A lone cysteine sat on a helix of our target, a bacterial cytoplasmic protein, beside a hydrophobic patch and a strand rich in acids. Our nanobody was modelled against that surface. Every structure and change in binding you will hear about was computed, and none was measured.

The target: MTVGILRLAIFIHDSHSLKEKRMVLHSLKARLRNHFNVAVTQIQDEDKWQKSTLAIVGIEKDRKNMDSILCRIIGFLEEFDGIELMDHEMELI

The starting nanobody: EVQLVESGGGLVQAGGSLRLSCAASGSTISDYTTGWYRQAPGKQRVVVASIFSYGSIYYSNSVKGRFTISRDNAKNTVYLQMNSLKPEDTAVYYCWLNISVSESYWGQGTQVTVSS

Structure prediction before any mutation:
């Protein structure tokens, strides 16, 4: 049993207000939850229009499966128009 | 003390190739996620490629099919083979090692310049 933690910093290209950022983040979080068995929340940069830091946590049978899921989550962000991955950090427990 | 030492950067013409190397000391890179970021002038530093501790590999769409990340565990070294280089690949490239969600280490950066 392995817990995986992923911290992502993302840039949101066309956000011109906190309201627009919240709409983009709502959609992103919903799509992540729909495609992956994870919990996701914003943890930093709540006052920025174009930047957000997300925490993601999942659980898998083993480290190899968790490793693969975290990698697929990062790859999934490439499908989301207007978002750029600035930073990622992870840990398996 | 963890140290990452990059090499292999330089000036190359469009369509050319370069191989970046990052020798690590003070940590075993195969235990962790490692990879490459880049920062073009006036732009945010962004992820280029990552190799995860259990072998999963991520590439940004901008480099997929052109760049290859690999590691040599015996030499404690991570590589980035960059083929079919374009002027938009011009940036400082940074080696990166991720120990935990609160602990990462960075190389000094190596300049890659692609001329048309």
């Amino acid at each position: 049993m392995t817990v995986g933690i992923l911290r992502l910093a993302i840039f949101i290209h066309d956000s011109h207000s906190l309201k627009e950022k919240r709409m983009v983040l709502h959609s992103l979080k919903a799509r992540l939850r729909n495609h992956f068995n994870v919990a996701v929340t914003q943890i930093q940069d709540e006052d920025k229009w174009q930047k957000s830091t997300l925490a993601i946590v999942g659980i898998e049978k083993d480290r190899k499966n968790m490793d693969s899921i975290l990698c697929r989550i990062i790859g999934f962000l490439e499908e989301f128009d207007g978002i750029e991955l600035m930073d990622h950090e992870m840990e398996l427990i | 003390e963890v140290q990452l030492v990059e090499s292999g950067g330089g000036l190359v013409q469009a369509g050319g190739s370069l191989r970046l190397s990052c020798a690590a000391s003070g940590s075993t890179i195969s235990d962790y996620t490692t990879g490459w970021y880049r920062q073009a002038p006036g732009k945010q530093r962004v992820v280029v490629a990552s190799i995860f501790s259990y072998g999963s590999i991520y590439y940004s769409n901008s480099v997929k099919g052109r760049f290859t990340i690999s590691r040599d565990n015996a030499k404690n070294t991570v590589y980035l083979q960059m083929n079919s280089l374009k002027p938009e690949d011009t940036a400082v490239y940074y080696c990166w090692l991720n120990i935990s969600v609160s602990e990462s280490y960075w190389g000094q950066g190596t300049q890659v310049t692609v001329s048309s």

Numbering runs sequentially along each chain, without an antibody scheme. The nanobody's CDR2 lay against the helix, while CDR3 and part of the framework met the strand. Throughout, the mutated residues are the binder's, and the partners they touch are the target's.

## Mutant 1

We begin in CDR2 with Y54->H, S56->V and I57->T. Y54 had touched target R63, K64, D67 and L92, S56 had hydrogen-bonded to D67, and I57 had grazed C71. Predicted affinity was lower. H54 kept only D67, and the other two made no lasting contact, probably loosening the hold on the helix.

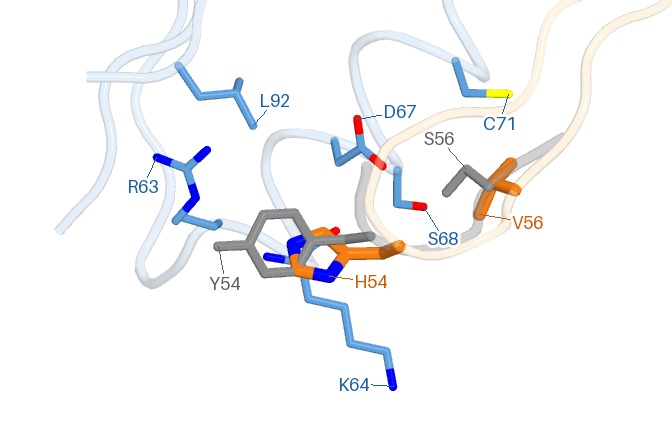
Y54->H and S56->V near target R63, D67 and C71, with old side chains gray, new ones orange and target residues blue. The close-ups each come from a single predicted structure, whose polar contacts are dashed; some don't hold up in repeat predictions, and the text doesn't count them.

## Mutant 2

Next came S53->E, Y54->R, S100->G and V101->M. The first two positions had faced D67, S100 had touched E91, and V101 had met I5 and M90. Predicted affinity was far lower. The nanobody adopted another pose, pairing R54 with target E78 but leaving E53 near the like-charged D87.

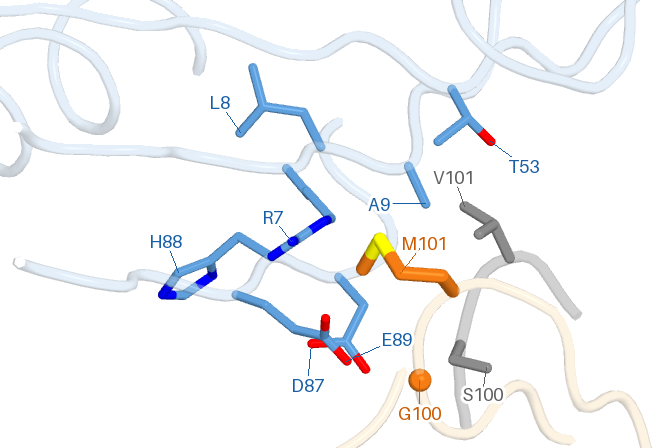
V101->M and S100->G near target R7, D87 and E89, with the old binder laid onto the new pose.

## Mutant 3

S53->F and I57->L changed marginal contacts, while Y58->G removed a ring that lay on I74 and G75 and hydrogen-bonded to E78. The result was much lower predicted affinity. F53 reached R63 and L92, but that apparently could not make up for the missing tyrosine.

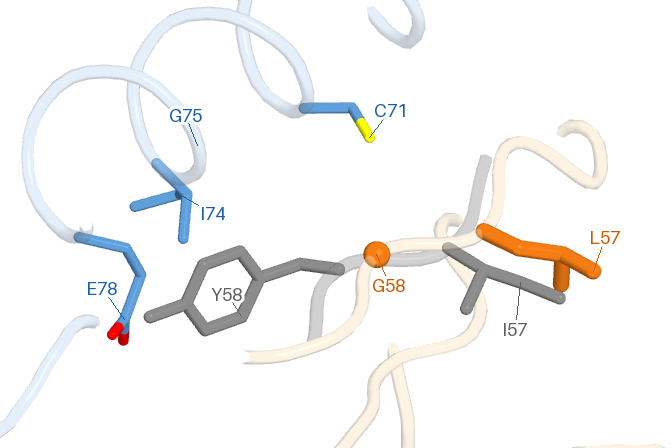
Y58->G and I57->L beside target C71, I74, G75 and E78.

## Mutant 4

Y54->P and G55->R altered the loop beside D67, while S100->R and V101->F replaced contacts with E91, I5 and M90. Predicted affinity came out far lower. The model found no reliable pose, so contacts could not tell us why.

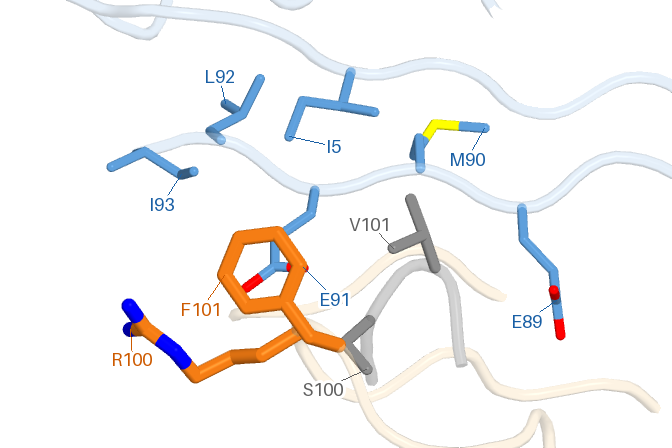
V101->F and S100->R near target I5, M90 and E91, laid onto the earlier design's pose.

## Mutant 5

Now consider T33->A, Y54->T, N98->P and S104->D. T33 had touched M90 and Y54 the helix, while N98 had hydrogen-bonded to M90's backbone and S104 to E89. Predicted affinity was again far lower, and the placement uncertain. Proline may have distorted CDR3, and aspartate may have repelled the acidic strand.

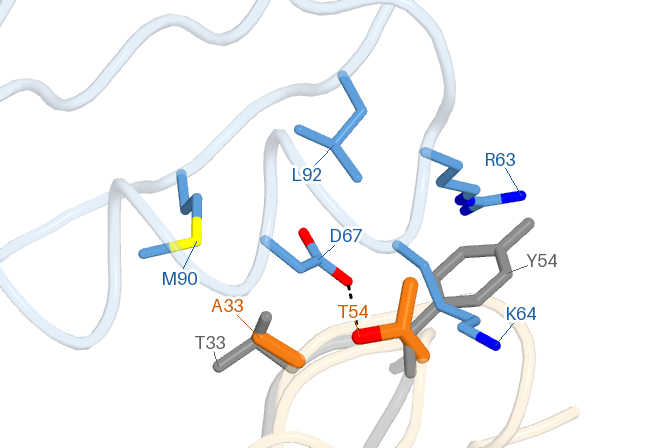
Y54->T and T33->A with target R63, D67 and M90.

## Mutant 6

F52->N, Y54->P and S56->V changed three residues around D67, with F52 also covering L70, C71, I74 and M90. This mutant had much lower predicted affinity and no dependable pose. Losing two rings while constraining the backbone was plausibly too much for CDR2.

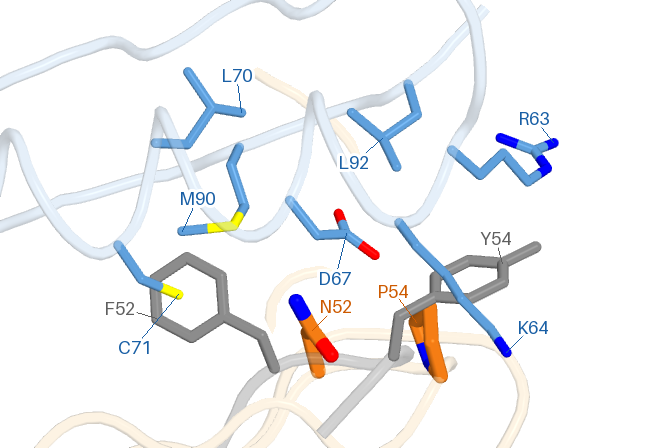
F52->N and Y54->P with target D67, L70, C71 and M90.

## Mutant 7

F52->Q and Y54->L replaced those same helix-facing rings, and S102->N changed a residue that only brushed E89. Predicted affinity was higher, and all three mutations passed into a new incumbent.

Q52 hydrogen-bonded to D67's side chain and backbone while still touching C71 and M90. L54 retained R63 and D67, and N102's backbone bonded to E89. The added polar contacts may have outweighed the lost packing, though no mutation could be credited alone.

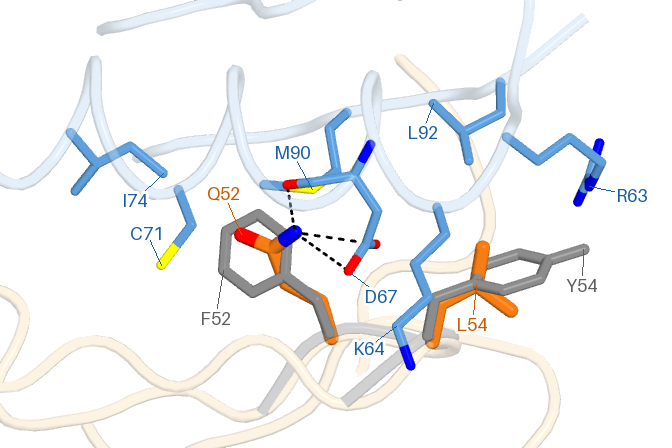
F52->Q and Y54->L among target R63, D67, C71 and M90.

## Mutant 8

Q52->F and L54->Y reversed two changes at D67. They came with S53->I, at a residue skimming D67, and S104->K, at one hydrogen-bonded to E89. Predicted affinity moved higher, making this the incumbent, with N102 retained.

F52 covered the hydrophobic patch again, and Y54 hydrogen-bonded to R63. I53 rested on L92 and bonded through its backbone to D67, while K104 formed a salt bridge with D87 and bonded to H88's backbone. Extra packing and complementary charge could both have contributed.

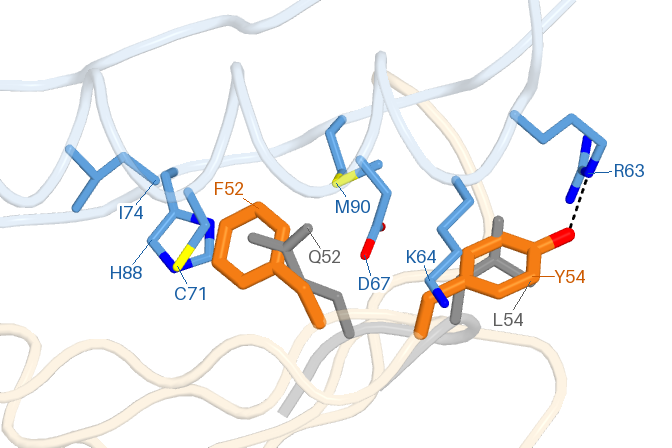
Q52->F and L54->Y among target R63, D67, I74 and M90.

## Mutant 9

F52->N, Y54->W, S56->V and Y58->A changed side chains that together spanned the helix from R63 to E78. Predicted affinity was far lower than the incumbent's. No trustworthy pose emerged, perhaps because so much of CDR2's contact surface changed at once.

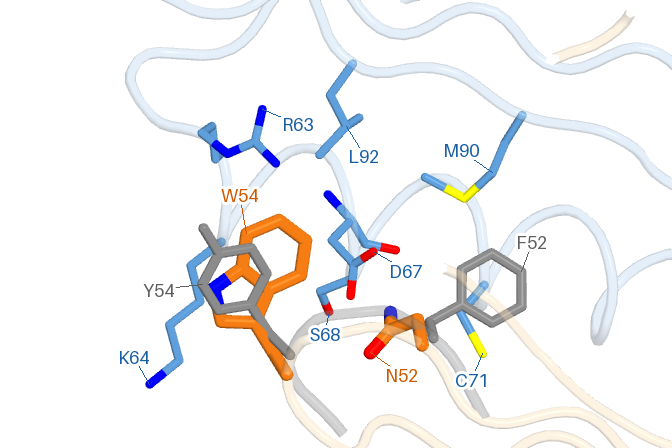
F52->N and Y54->W near target R63, D67 and C71, laid onto the earlier design's pose.

## Mutant 10

Take I53->D, Y58->I, S100->H and N102->S, where the old partners included L92, E78, E91 and R7, respectively. Predicted affinity ended up much lower. H100 gained a hydrogen bond to E91, but those from position 58 to E78 and 102 to R7 vanished. D53 also lost L92 and sat near D67, a likely source of repulsion.

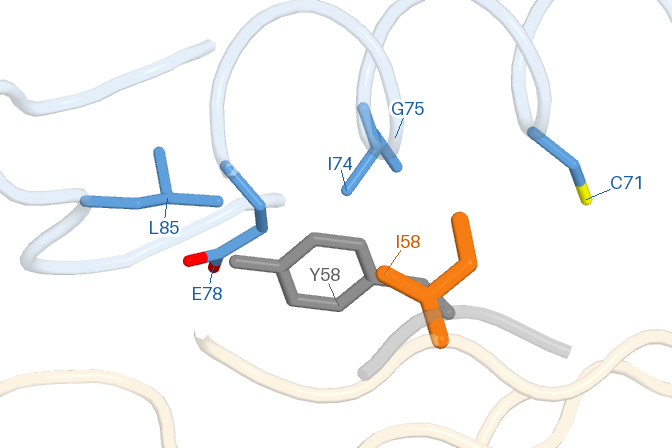
Y58->I beside target I74, G75, E78 and L85.

## Mutant 11

Y54->V, Y58->L and N98->F replaced side chains hydrogen-bonded to R63, E78 and M90's backbone, in that order. The model gave far lower predicted affinity and no convincing pose. None of the new side chains could make those bonds, which may have mattered.

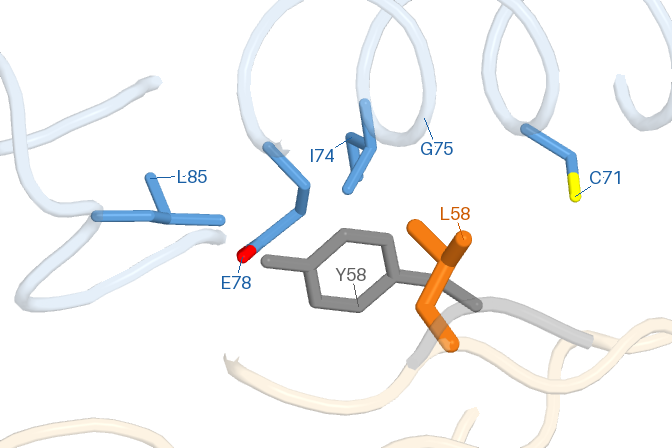
Y58->L with target I74, G75, E78 and L85.

## Mutant 12

Here the mutations were I53->S, V101->I and K104->D. I53 had touched L92, V101 had met I5 and M90, and K104 had paired with D87. Predicted affinity was far lower. S53 bonded to D67 but lost L92, I101 shifted toward R7 and E89, and D104 lay near E89. Trading a salt bridge for neighbouring acids probably contributed.

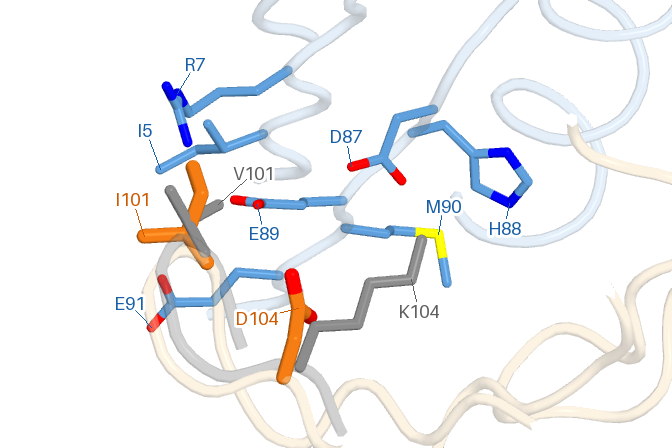
V101->I and K104->D near target I5, D87 and E89.

## Mutant 13

Y58->I changed the tyrosine at E78, while S100->H, V101->S and N102->G changed contacts with I5, R7 and E89 through E91. Lower predicted affinity followed. I58 touched only I74, and S101 and G102 hardly reached the strand. A new backbone bond between H100 and target L92 seemingly did not compensate.

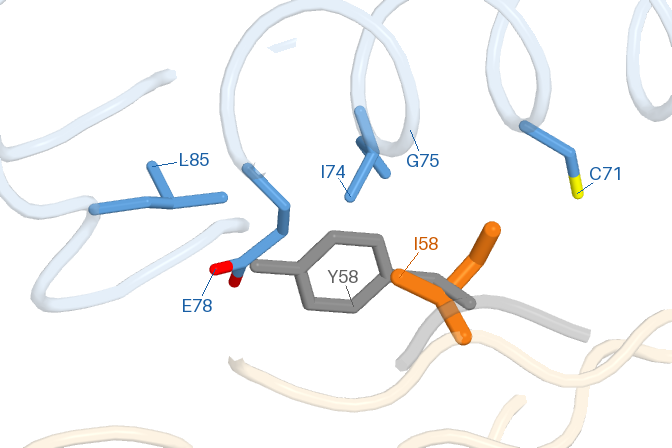
Y58->I near target C71, I74 and E78.

## Mutant 14

What about S50->D, F52->W and S56->D? S50 had hydrogen-bonded to H88, F52 had covered the hydrophobic patch, and S56 had touched C71. Predicted affinity was lower, for reasons the contacts left unclear. D50 and W52 kept the same partners and D56 added a bond to S68, although binder I53 lost target L92. Bringing two acids to an acidic surface may have carried a cost.

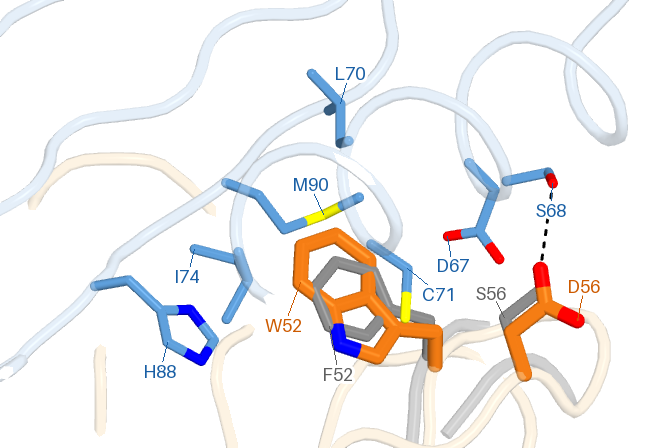
F52->W and S56->D among target D67, S68, C71 and M90.

## Mutant 15

F52->W, I53->N, Y58->N and K104->N altered contacts with the hydrophobic patch, L92, E78 and D87, respectively. This time predicted affinity was much lower. W52 held the patch, but the asparagines gave up those other three partners. Hydrogen bonds from N58 to C71's backbone and N104 to E89 appeared to be poor substitutes.

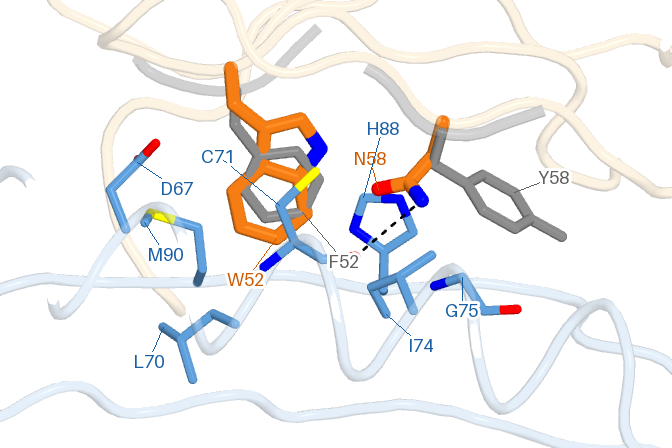
F52->W and Y58->N beside target C71, I74 and M90.

## Mutant 16

S50->A, F52->E, Y54->F and K104->L changed the partners of H88, the patch, R63 and D87. Predicted affinity proved far lower, with the pose unresolved. Plausibly, three polar links were lost while glutamate brought an unwelcome charge toward D67.

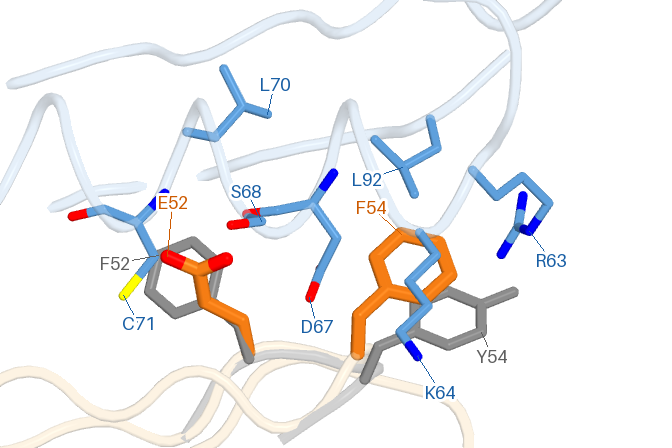
F52->E and Y54->F near target R63, D67 and L70, laid onto the earlier design's pose.

## Mutant 17

S50->T, N98->K and N102->D replaced residues hydrogen-bonded to H88, M90's backbone and R7. Predicted affinity was far lower. K98 gained a salt bridge with E89, but D102 made no stable contact, and binder T33 and F52 lost some packing. Those losses probably outweighed the new charge pair.

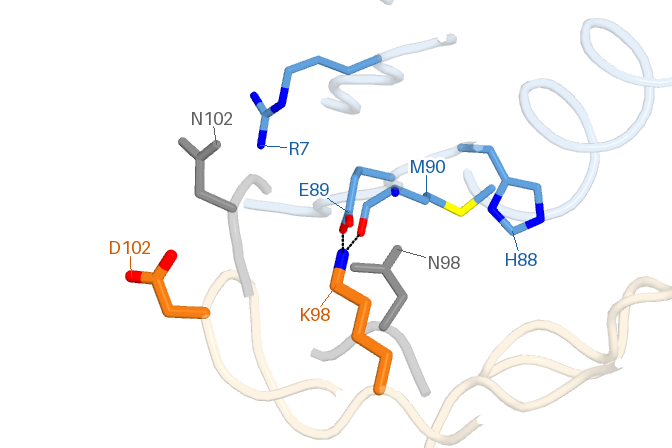
N98->K and N102->D near target R7, H88, E89 and M90.

## What the target wanted

The best design was mutant 8: EVQLVESGGGLVQAGGSLRLSCAASGSTISDYTTGWYRQAPGKQRVVVASIFIYGSIYYSNSVKGRFTISRDNAKNTVYLQMNSLKPEDTAVYYCWLNISVNEKYWGQGTQVTVSS

It differed from the start by S53->I, S102->N and S104->K, and had far higher predicted affinity and a confidently modelled interface.

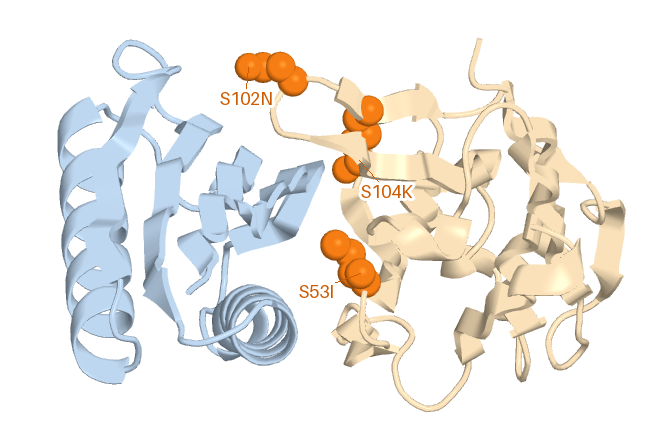
The final complex, with the target pale blue, the binder pale orange and the side chains changed by S53->I, S102->N and S104->K as orange spheres.

Because mutations always came in groups, the lessons for single positions are inferences. On the helix, the predictions favored binder F52 over the patch around target C71, hydrophobic I53 against L92, and tyrosines at 54 and 58 that both packed and hydrogen-bonded, to R63 and E78 respectively. Glutamine at 52 with leucine at 54 was also accommodated, whereas every mutant lacking Y58 fared worse.

Along the strands, they favored binder N98 bonding to M90's backbone, a compact hydrophobic V101 on I5 and M90, neutral polar N102 by R7, and positive K104 by D87. Framework residues Y37 and V47 also met this edge but were never varied.

Finally, the predictions favored keeping small serines at binder positions 50 and 56, and avoiding prolines at 54 and 98, wholesale changes to CDR2, and new acids near target D67, D87 or E89.